Antibody variants against a bacterial thioesterase domain-containing protein

A glutamate on an exposed strand sits at the heart of this site on a bacterial thioesterase domain-containing protein, with hydrophobic side chains and charged loops around it. The binder is an antibody Fv. All structures and binding effects here are computed rather than measured, and may be mistaken.

Target sequence: MKDVFKNLVPPPTAQLLGWELIDVDVEQGTIRIAFHPDERMLNPHGTVQGGIVAAMLDDTMVPALYALTGGQYLASTIDLNVSFIRPVQPGRVIAEGRVVNRGRSVVFMEAELLSEDGKLLARATSSGIPIELAK

Starting design: VH: EVQLVQSGAEVKKPGSSVKVSCKASGGSFSGRRISWVRQAPGQGLEWMGGIVPFYDTTNYAQKFQGRVTITADESTSTAYMELSSLRSEDTAVYYCARRGSLLSSGSGSWGQGTLVTVSS VL: NFMLTQPHSVSESPGKTVTISCTRSSGSFGDQFLYWYQQRPGSAPTTVIYRGSKRPSGVPDRFSGSIDSSSNSASLTISGLKTEDEADYYCQSIDYANDLDVFGGGTKLTVL

Structure prediction before any mutation:
């Protein structure tokens, strides 16, 4: 089983969000990611803006497909549905993503975002088009 | 569910080392953390450390730092825990374990345990 | 880092309900990294609760988990207590700040 993330240069959005791989299960299509939102990402109330929360969840689900397909595919998002459950504070947060179903034309994914102490902050579902990565 | 099968019981002398194996079957091995937990007679569970096999990344409890080495062999789906400079207080049952995923239906798995007896 | 504290023992009669507590020493208690294990004598632990309140397949619904924010503790509740429930019970969480698994000291449940 090959680590498809070993030599990957993180894309700019992953660097911006402080994307950090915790673990992966390629047979189940699950991945666990830490993110590090900071004070640049806050709304006027001092919590992480909902759009940034959605970006972190999306940037958890897409890498799950990448891992499941041995680095062959990324998802091009069709929809992203987010439930914001608790305010997200700046600092380290934990996400887990899973490929729910993979078809030839459409993939379905889900993710949850958690505080470091284990409180559910947000959850998402998405669908996307698998896009094959060129050689 | 992943099944975890450990090597058999061992009797060791103080000052020696022991290497316990943990073979995974029926599921993924490489990308998920395998932890080692011991239990001395009449005592509770004590976390020793863990490894993510594919990344070969380890983390050890401070108490065991310098005496424990955790490794993995992906080709055999087997994790190993080696404890050196054994003392009588290292007599315990040693377990390997995998935590479940947050989103999957799996609740995790425990090996059956390996009794290590350290006596002169 | 934090510690998890459990009572050393609890006892109750068959058919009754027992609650085992797990108190976190610092920081707030979130349920998504909270596990409960049952260990019968001579056996390896088995998971009875994960993510604070979820049951693995095969675990009876008389086992339930909850968190009380006011006391910063988790609880394992066993209703309709049976003699086969006599075991040691451990809570476990994850200290992501220090990359550690944290176990409670364990609770011996006696069914009288």
């Amino acid at each position: 089983m090959k680590d498809v993330f070993k030599n990957l240069v993180p894309p700019p959005t992953a660097q911006l969000l402080g994307w950090e791989l915790i673990d992966v299960d390629v047979e189940q299509g699950t991945i666990r990611i830490a993110f590090h939102p900071d004070e640049r990402m806050l709304n006027p109330h001092g919590t992480v803006q909902g759009g940034i929360v959605a970006a972190m969840l999306d940037d958890t689900m897409v890498p799950a497909l990448y891992a499941l397909t041995g680095g062959q595919y990324l998802a091009s998002t069709i929809d992203l549905n987010v439930s914001f459950i608790r305010p997200v504070q700046p600092g380290r947060v934990i996400a887990e993503g899973r490929v729910v179903n993979r078809g030839r034309s459409v993939v379905f994914m889900e993710a949850e975002l958690l505080s470091e102490d284990g409180k559910l902050l947000a959850r998402a579902t998405s669908s996307g088009i698998p896009i094959e990565l060129a050689k | 569910e992943v099944q975890l099968v450990q090597s058999g019981a061992e009797v060791k002398k103080p000052g020696s080392s022991v290497k316990v194996s943990c073979k995974a079957s029926g599921g993924s091995f490489s990308g998920r953390r395998i932890s080692w937990v011991r239990q001395a007679p009449g005592q509770g569970l004590e976390w020793m450390g863990g490894i993510v096999p594919f990344y070969d990344t380890t983390n050890y409890a401070q108490k065991f730092q310098g005496r424990v080495t955790i490794t993995a062999d992906e080709s055999t789906s087997t994790a190993y825990m080696e404890l050196s400079s054994l003392r009588s207080e290292d007599t315990a049952v040693y377990y390997c374990a995998r935590r479940g995923s947050l989103l999957s239906s799996g609740s995790g798995s425990w090996g059956q345990g390996t009794l290590v007896t350290v006596s002169s | 880092n934090f510690m998890l504290t459990q009572p050393h023992s609890v006892s109750e009669s068959p058919g009754k309900t027992v609650t085992i507590s797990c108190t976190r020493s610092s920081g707030s208690f979130g349920d998504q990294f909270l596990y409960w294990y049952q260990q019968r004598p001579g056996s390896a632990p088995t998971t009875v609760i994960y993510r604070g309140s979820k049951r693995p397949s095969g675990v009876p619904d008389r086992f339930s988990g909850s968190i009380d924010s006011s006391s910063n503790s988790a609880s394992l509740t066993i209703s309709g207590l049976k003699t086969e429930d006599e075991a040691d019970y451990y809570c476990q969480s994850i200290d992501y700040a220090n990359d550690l698994d944290v176990f409670g000291g364990g609770t011996k449940l006696t069914v009288l």

Numbering runs sequentially along each chain and follows no antibody scheme. Binder residues are labelled heavy or light. Each variant is compared with the template, the best design so far, which is initially the starting design.

The predicted interface for light F33->Y is likely worse than the template's. The CDR-L1 phenylalanine lies against target I94, L114 and the E116 to G118 loop. Tyrosine adds only a hydroxyl, which may be hard to accommodate there, but the variant has no reliable pose to confirm this.

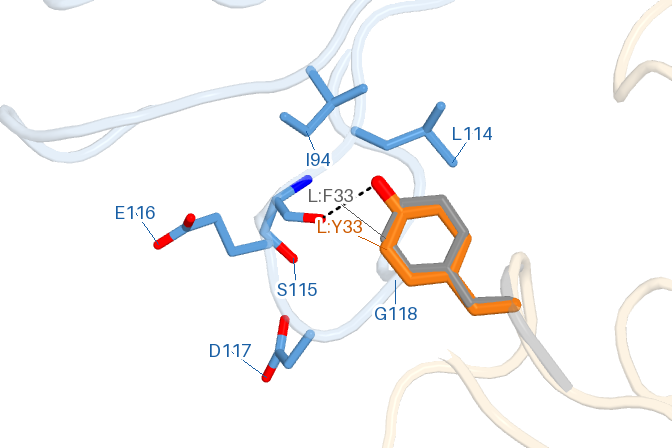
Light F33->Y near target I94, L114 and E116, with the old side chain gray, the new one orange and target residues blue. The close-ups each come from a single predicted structure, whose polar contacts are dashed; some don't hold up in repeat predictions, and the text doesn't count them.

With light G30->H, the modelled grip on the target loosens. This CDR-L1 glycine makes a backbone-to-backbone hydrogen bond with target D117. The variant cannot be placed with confidence; histidine may crowd the loop or disfavor a backbone shape that glycine adopts easily.

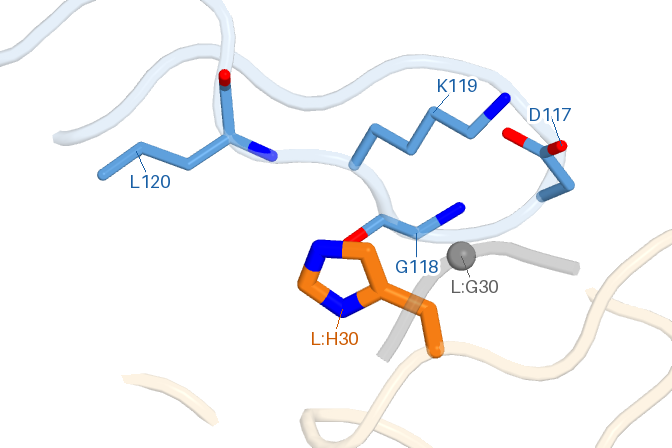
Light G30->H beside target D117, G118 and K119.

The affinity of a variant combining heavy G31->F, heavy L103->N and light D31->Q is estimated to be lower than the template's. In the template, heavy G31 and light D31 bond to the backbones of target V24 and G118 respectively, while heavy L103 covers the strands around target E96 and E112. The new contacts are uncertain, and no single mutation can be blamed.

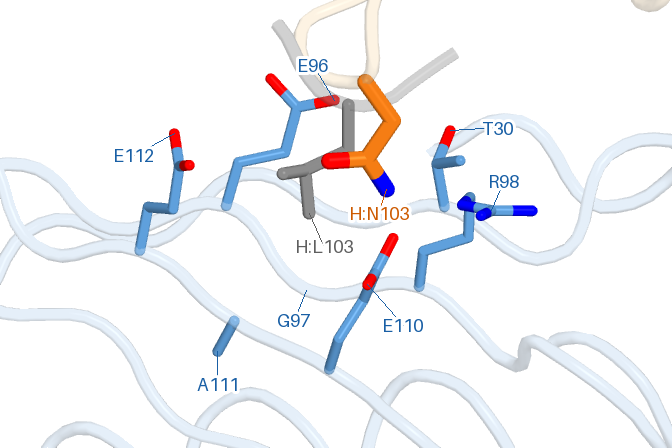
Heavy L103->N near target E96, R98 and E112, with the variant laid onto the template's pose.

When light R51->E is applied, contact with the target is predicted to weaken. The CDR-L2 arginine forms a salt bridge with target E112. No dependable pose emerges, but reversing the charge plausibly turns attraction into repulsion.

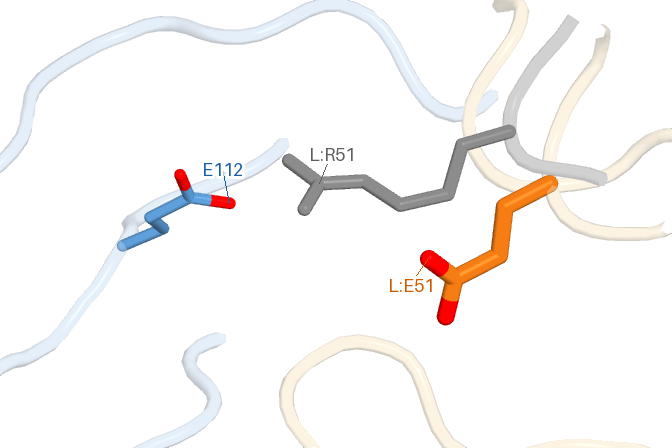
Light R51->E opposite target E112.

Swap in heavy R32->H and the model gives a weaker binder. The CDR-H1 arginine rests against target D25 and pairs with its charge. Histidine is shorter and mostly neutral, so it probably loses that salt bridge, although its placement is unresolved.

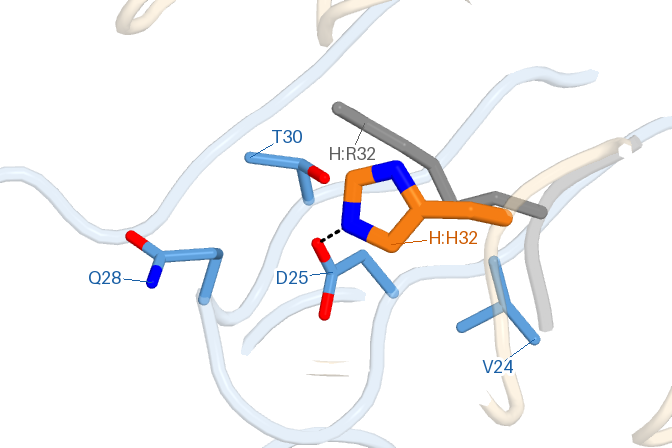
Heavy R32->H near target V24, D25 and T30.

One would expect the variant with light G30->S, F33->S and Y96->A to bind more weakly than the template. In the template, light G30 bonds to target D117, both rings touch target I94 and E116, and light Y96 hydrogen-bonds to target R32. Removing two rings likely uncovers the hydrophobic patch, though the pose is uncertain and the effects cannot be separated.

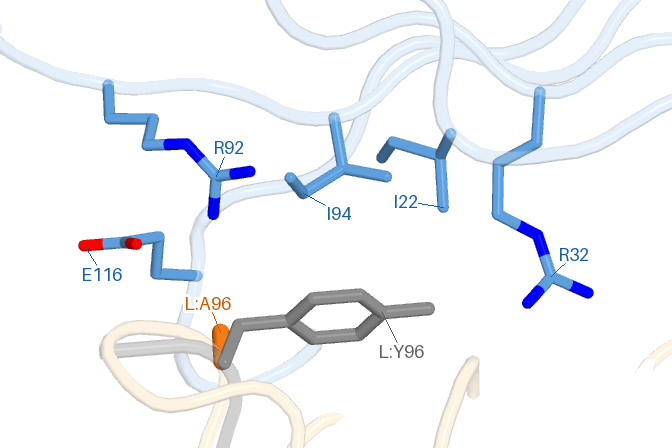
Light Y96->A near target R32, I94 and E116, with the variant laid onto the template's pose.

For heavy S101->T with light R51->N and A97->R, the computed interface is likely poorer than the template's. Heavy S101 hydrogen-bonds to target E96, light R51 pairs with target E112, and light A97 only grazes target E116. Losing the salt bridge is one plausible cause, but the model settles on no clear arrangement.

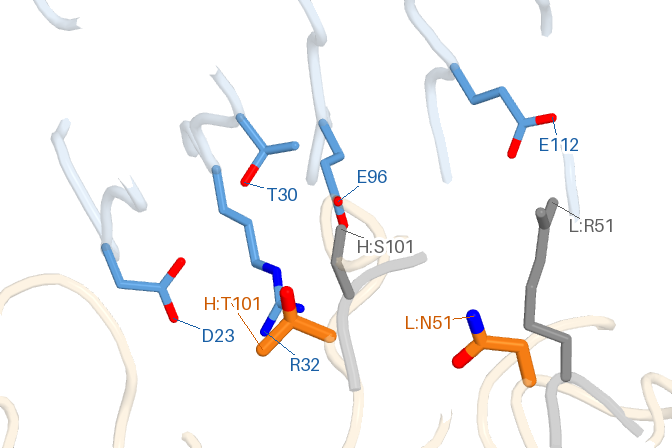
Heavy S101->T and light R51->N near target E96 and E112, with the variant laid onto the template's pose.

With heavy R99->H, heavy L102->P and light Y96->L, the predicted grip slackens. Histidine could ease repulsion between heavy R99 and target R32. However, proline may distort CDR-H3 where the heavy L102 backbone bonds to target E96, and light Y96 gives up its ring against target I94 and E116. Without a trustworthy pose, these remain possibilities.

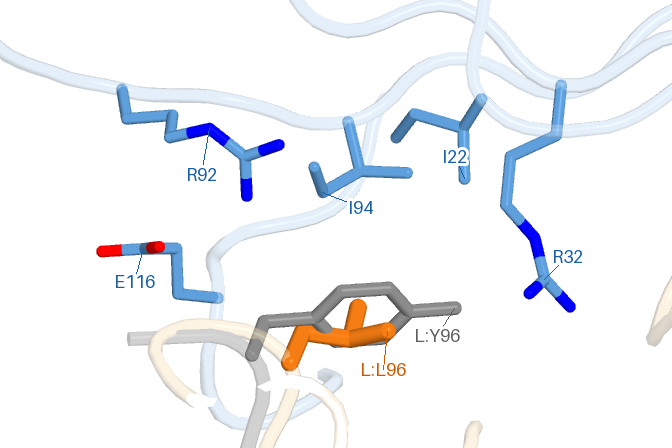
Light Y96->L near target R32, I94 and E116.

The heavy S104->I variant's affinity is estimated to be far higher than the template's. The CDR-H3 serine hardly reaches target Q28, whereas isoleucine settles against both Q28 and T30. Its branched hydrocarbon probably covers the nonpolar parts of these polar residues. Nearby, heavy R99 gains contact with target R32, while heavy L103 loses its backbone bond to target E96 and its contact with E110. This variant becomes the template.

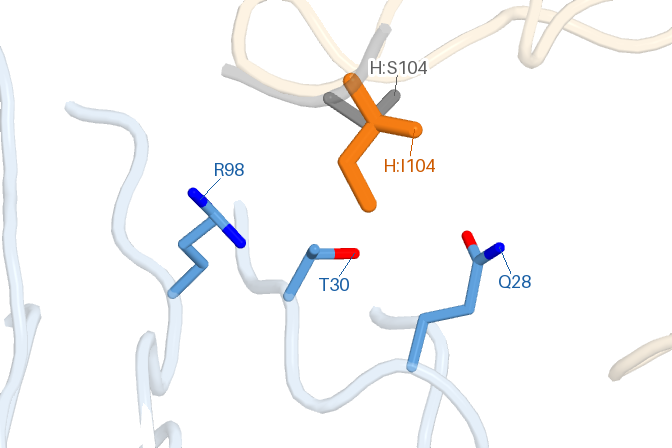
Heavy S104->I beside target Q28, T30 and R98.

When heavy R98->V, heavy L103->I and light G30->E are applied, predicted binding weakens sharply. In the template, heavy R98 forms a salt bridge with target D25, heavy L103 lies over target G97 and its neighbors, and light G30 bonds to target D117. The variant has no convincing pose. A lost charge pair, altered branching and a new acid beside target D117 could each contribute.

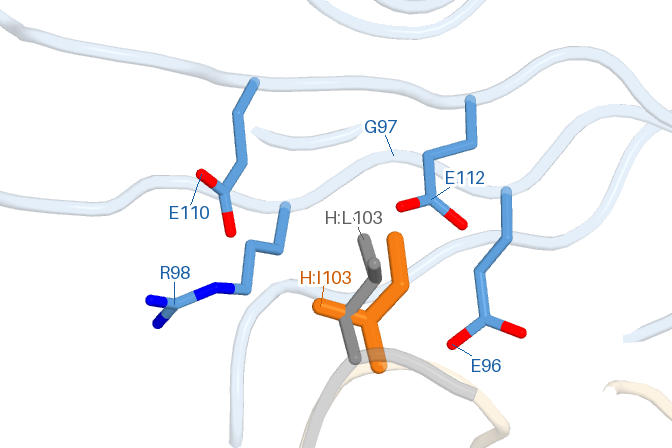
Heavy L103->I over target E96, G97, R98 and E112.

Swap in heavy Y55->L with light S28->D and D31->N, and the Fv ends up a stronger predicted binder. Light D28 trades serine's hydrogen bonds to target D117 and K119 for a salt bridge with K119, despite the like charge of D117. Light N31 keeps the backbone bond to target G118, and heavy L55 only brushes target L21, where tyrosine had rested. Light D99 also gains a salt bridge with target R92. Better charge placement may explain the gain, though no mutation is tested alone. All three join heavy I104 in the template.

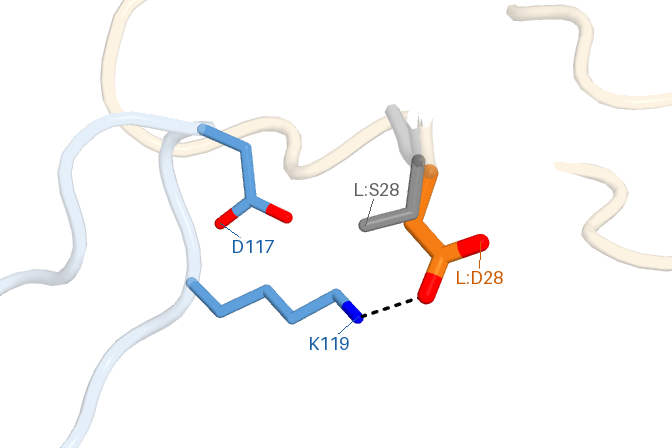
Light S28->D beside target D117 and K119.

One would expect light F33->V to bind far more weakly than the template. The ring spans target I94, L114, E116 and G118, while valine reaches only G118. The backbone bond from light N31 to target G118 also disappears, suggesting that the ring both covers the hydrophobic patch and steadies CDR-L1.

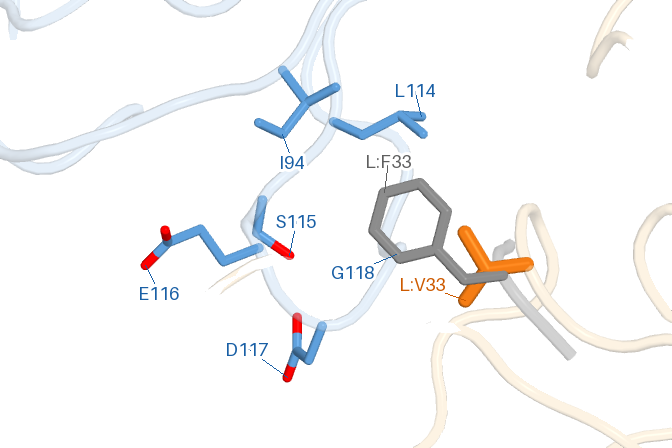
Light F33->V near target I94, L114 and G118.

The modelled interface for light Q32->N, F33->Y and Y96->F is likely far worse than the template's. Light Q32 lies along target L114 and G118 to L120, and the two rings share target I94 and E116. Each mutation is conservative, yet together they leave no credible pose. A shorter reach and relocated hydroxyl may spoil a close fit.

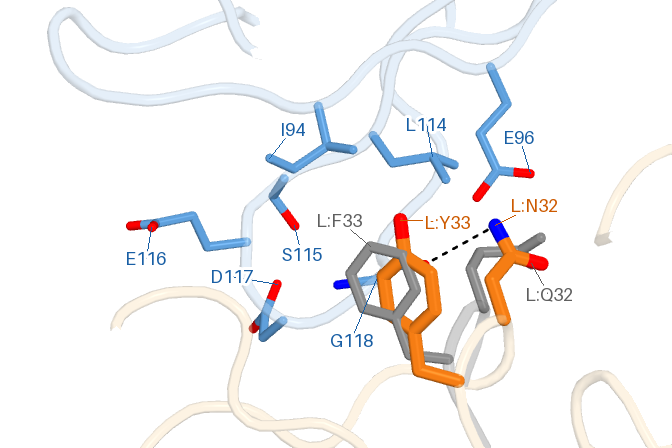
Light F33->Y and Q32->N near target I94, L114 and G118.

With heavy S28->T, the predicted grip neither tightens nor loosens appreciably. Threonine keeps the CDR-H1 contact with target E27 but drops the hydrogen bond to target D25. New contacts from heavy R32 to target T30 and heavy V52 to target D23 may compensate. The template keeps serine.

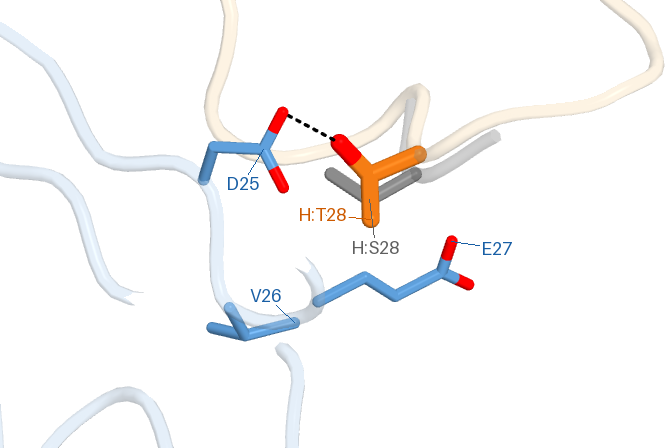
Heavy S28->T beside target D25, V26 and E27.

For heavy S101->N with light F33->R and R51->K, affinity is estimated to be lower than the template's. Heavy N101 hydrogen-bonds to target T30 in place of E96. Light R33 forms salt bridges with target E96 and E112 but keeps only L114 of the ring's partners, and light K51 loses the bridge to target E112. The pose shifts, and heavy R98 parts from target D25. The new charge pairs apparently do not repay these losses.

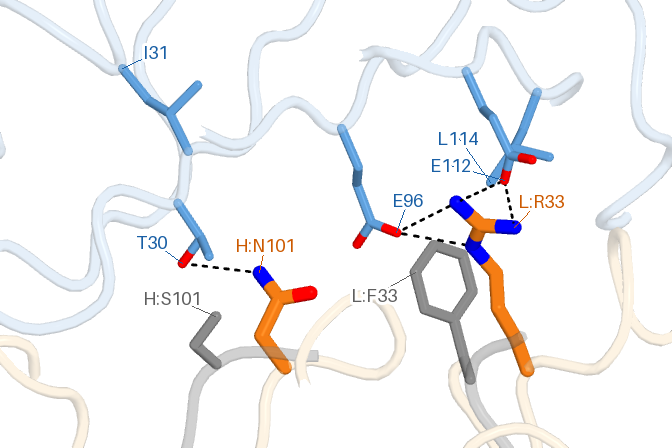
Light F33->R and heavy S101->N near target T30, E96 and E112, with the template laid onto the new pose.

When heavy L103->N is applied alone, contact with the target is expected to weaken greatly. Leucine lies across target E96, G97, R98 and E112, whereas asparagine merely skims this surface, and neighboring heavy S101 and I104 lose contacts too. Target G97 probably leaves a hollow lined by the carbon stems of charged side chains, which suits leucine better than a polar amide.

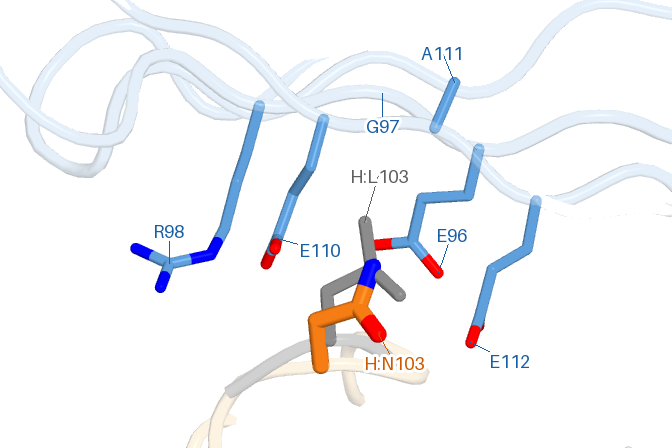
Heavy L103->N over target E96, G97, R98 and E112.

The best design overall carries heavy Y55->L and S104->I with light S28->D and D31->N. It is predicted to bind far better than the starting design, with a confidently modelled interface.

Final design: VH: EVQLVQSGAEVKKPGSSVKVSCKASGGSFSGRRISWVRQAPGQGLEWMGGIVPFLDTTNYAQKFQGRVTITADESTSTAYMELSSLRSEDTAVYYCARRGSLLISGSGSWGQGTLVTVSS VL: NFMLTQPHSVSESPGKTVTISCTRSSGDFGNQFLYWYQQRPGSAPTTVIYRGSKRPSGVPDRFSGSIDSSSNSASLTISGLKTEDEADYYCQSIDYANDLDVFGGGTKLTVL

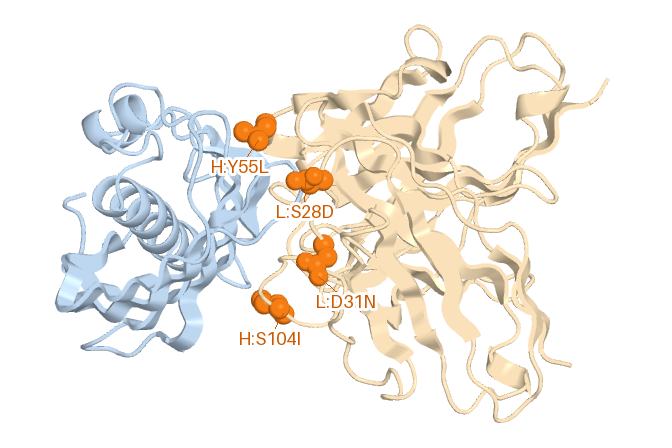
The final complex, with the target pale blue, the binder pale orange and side chains that differ from the start as orange spheres.

The predictions favor hydrophobic side chains in two areas of this highly charged site. CDR-H3 does best with leucine at heavy 103 over target G97 and isoleucine at heavy 104 against target Q28, T30 and R98. The target's I94 and L114 patch prefers phenylalanine at light 33, with light Q32 and Y96 alongside, though those two are varied only in combinations.

Around these areas, the predictions favor complementary charges: arginine at heavy 32 for target D25, arginine at light 51 for target E112 and, less certainly, arginine at heavy 98 for target D25 and aspartate at light 28 for target K119. They also favor keeping the CDR-L1 backbone bonds to target D117 and G118, with glycine at light 30, while heavy 28 accepts serine or threonine. They argue against a polar amide at heavy 103, a smaller or hydroxylated side chain at light 33, and giving up the arginines that face the target's acids.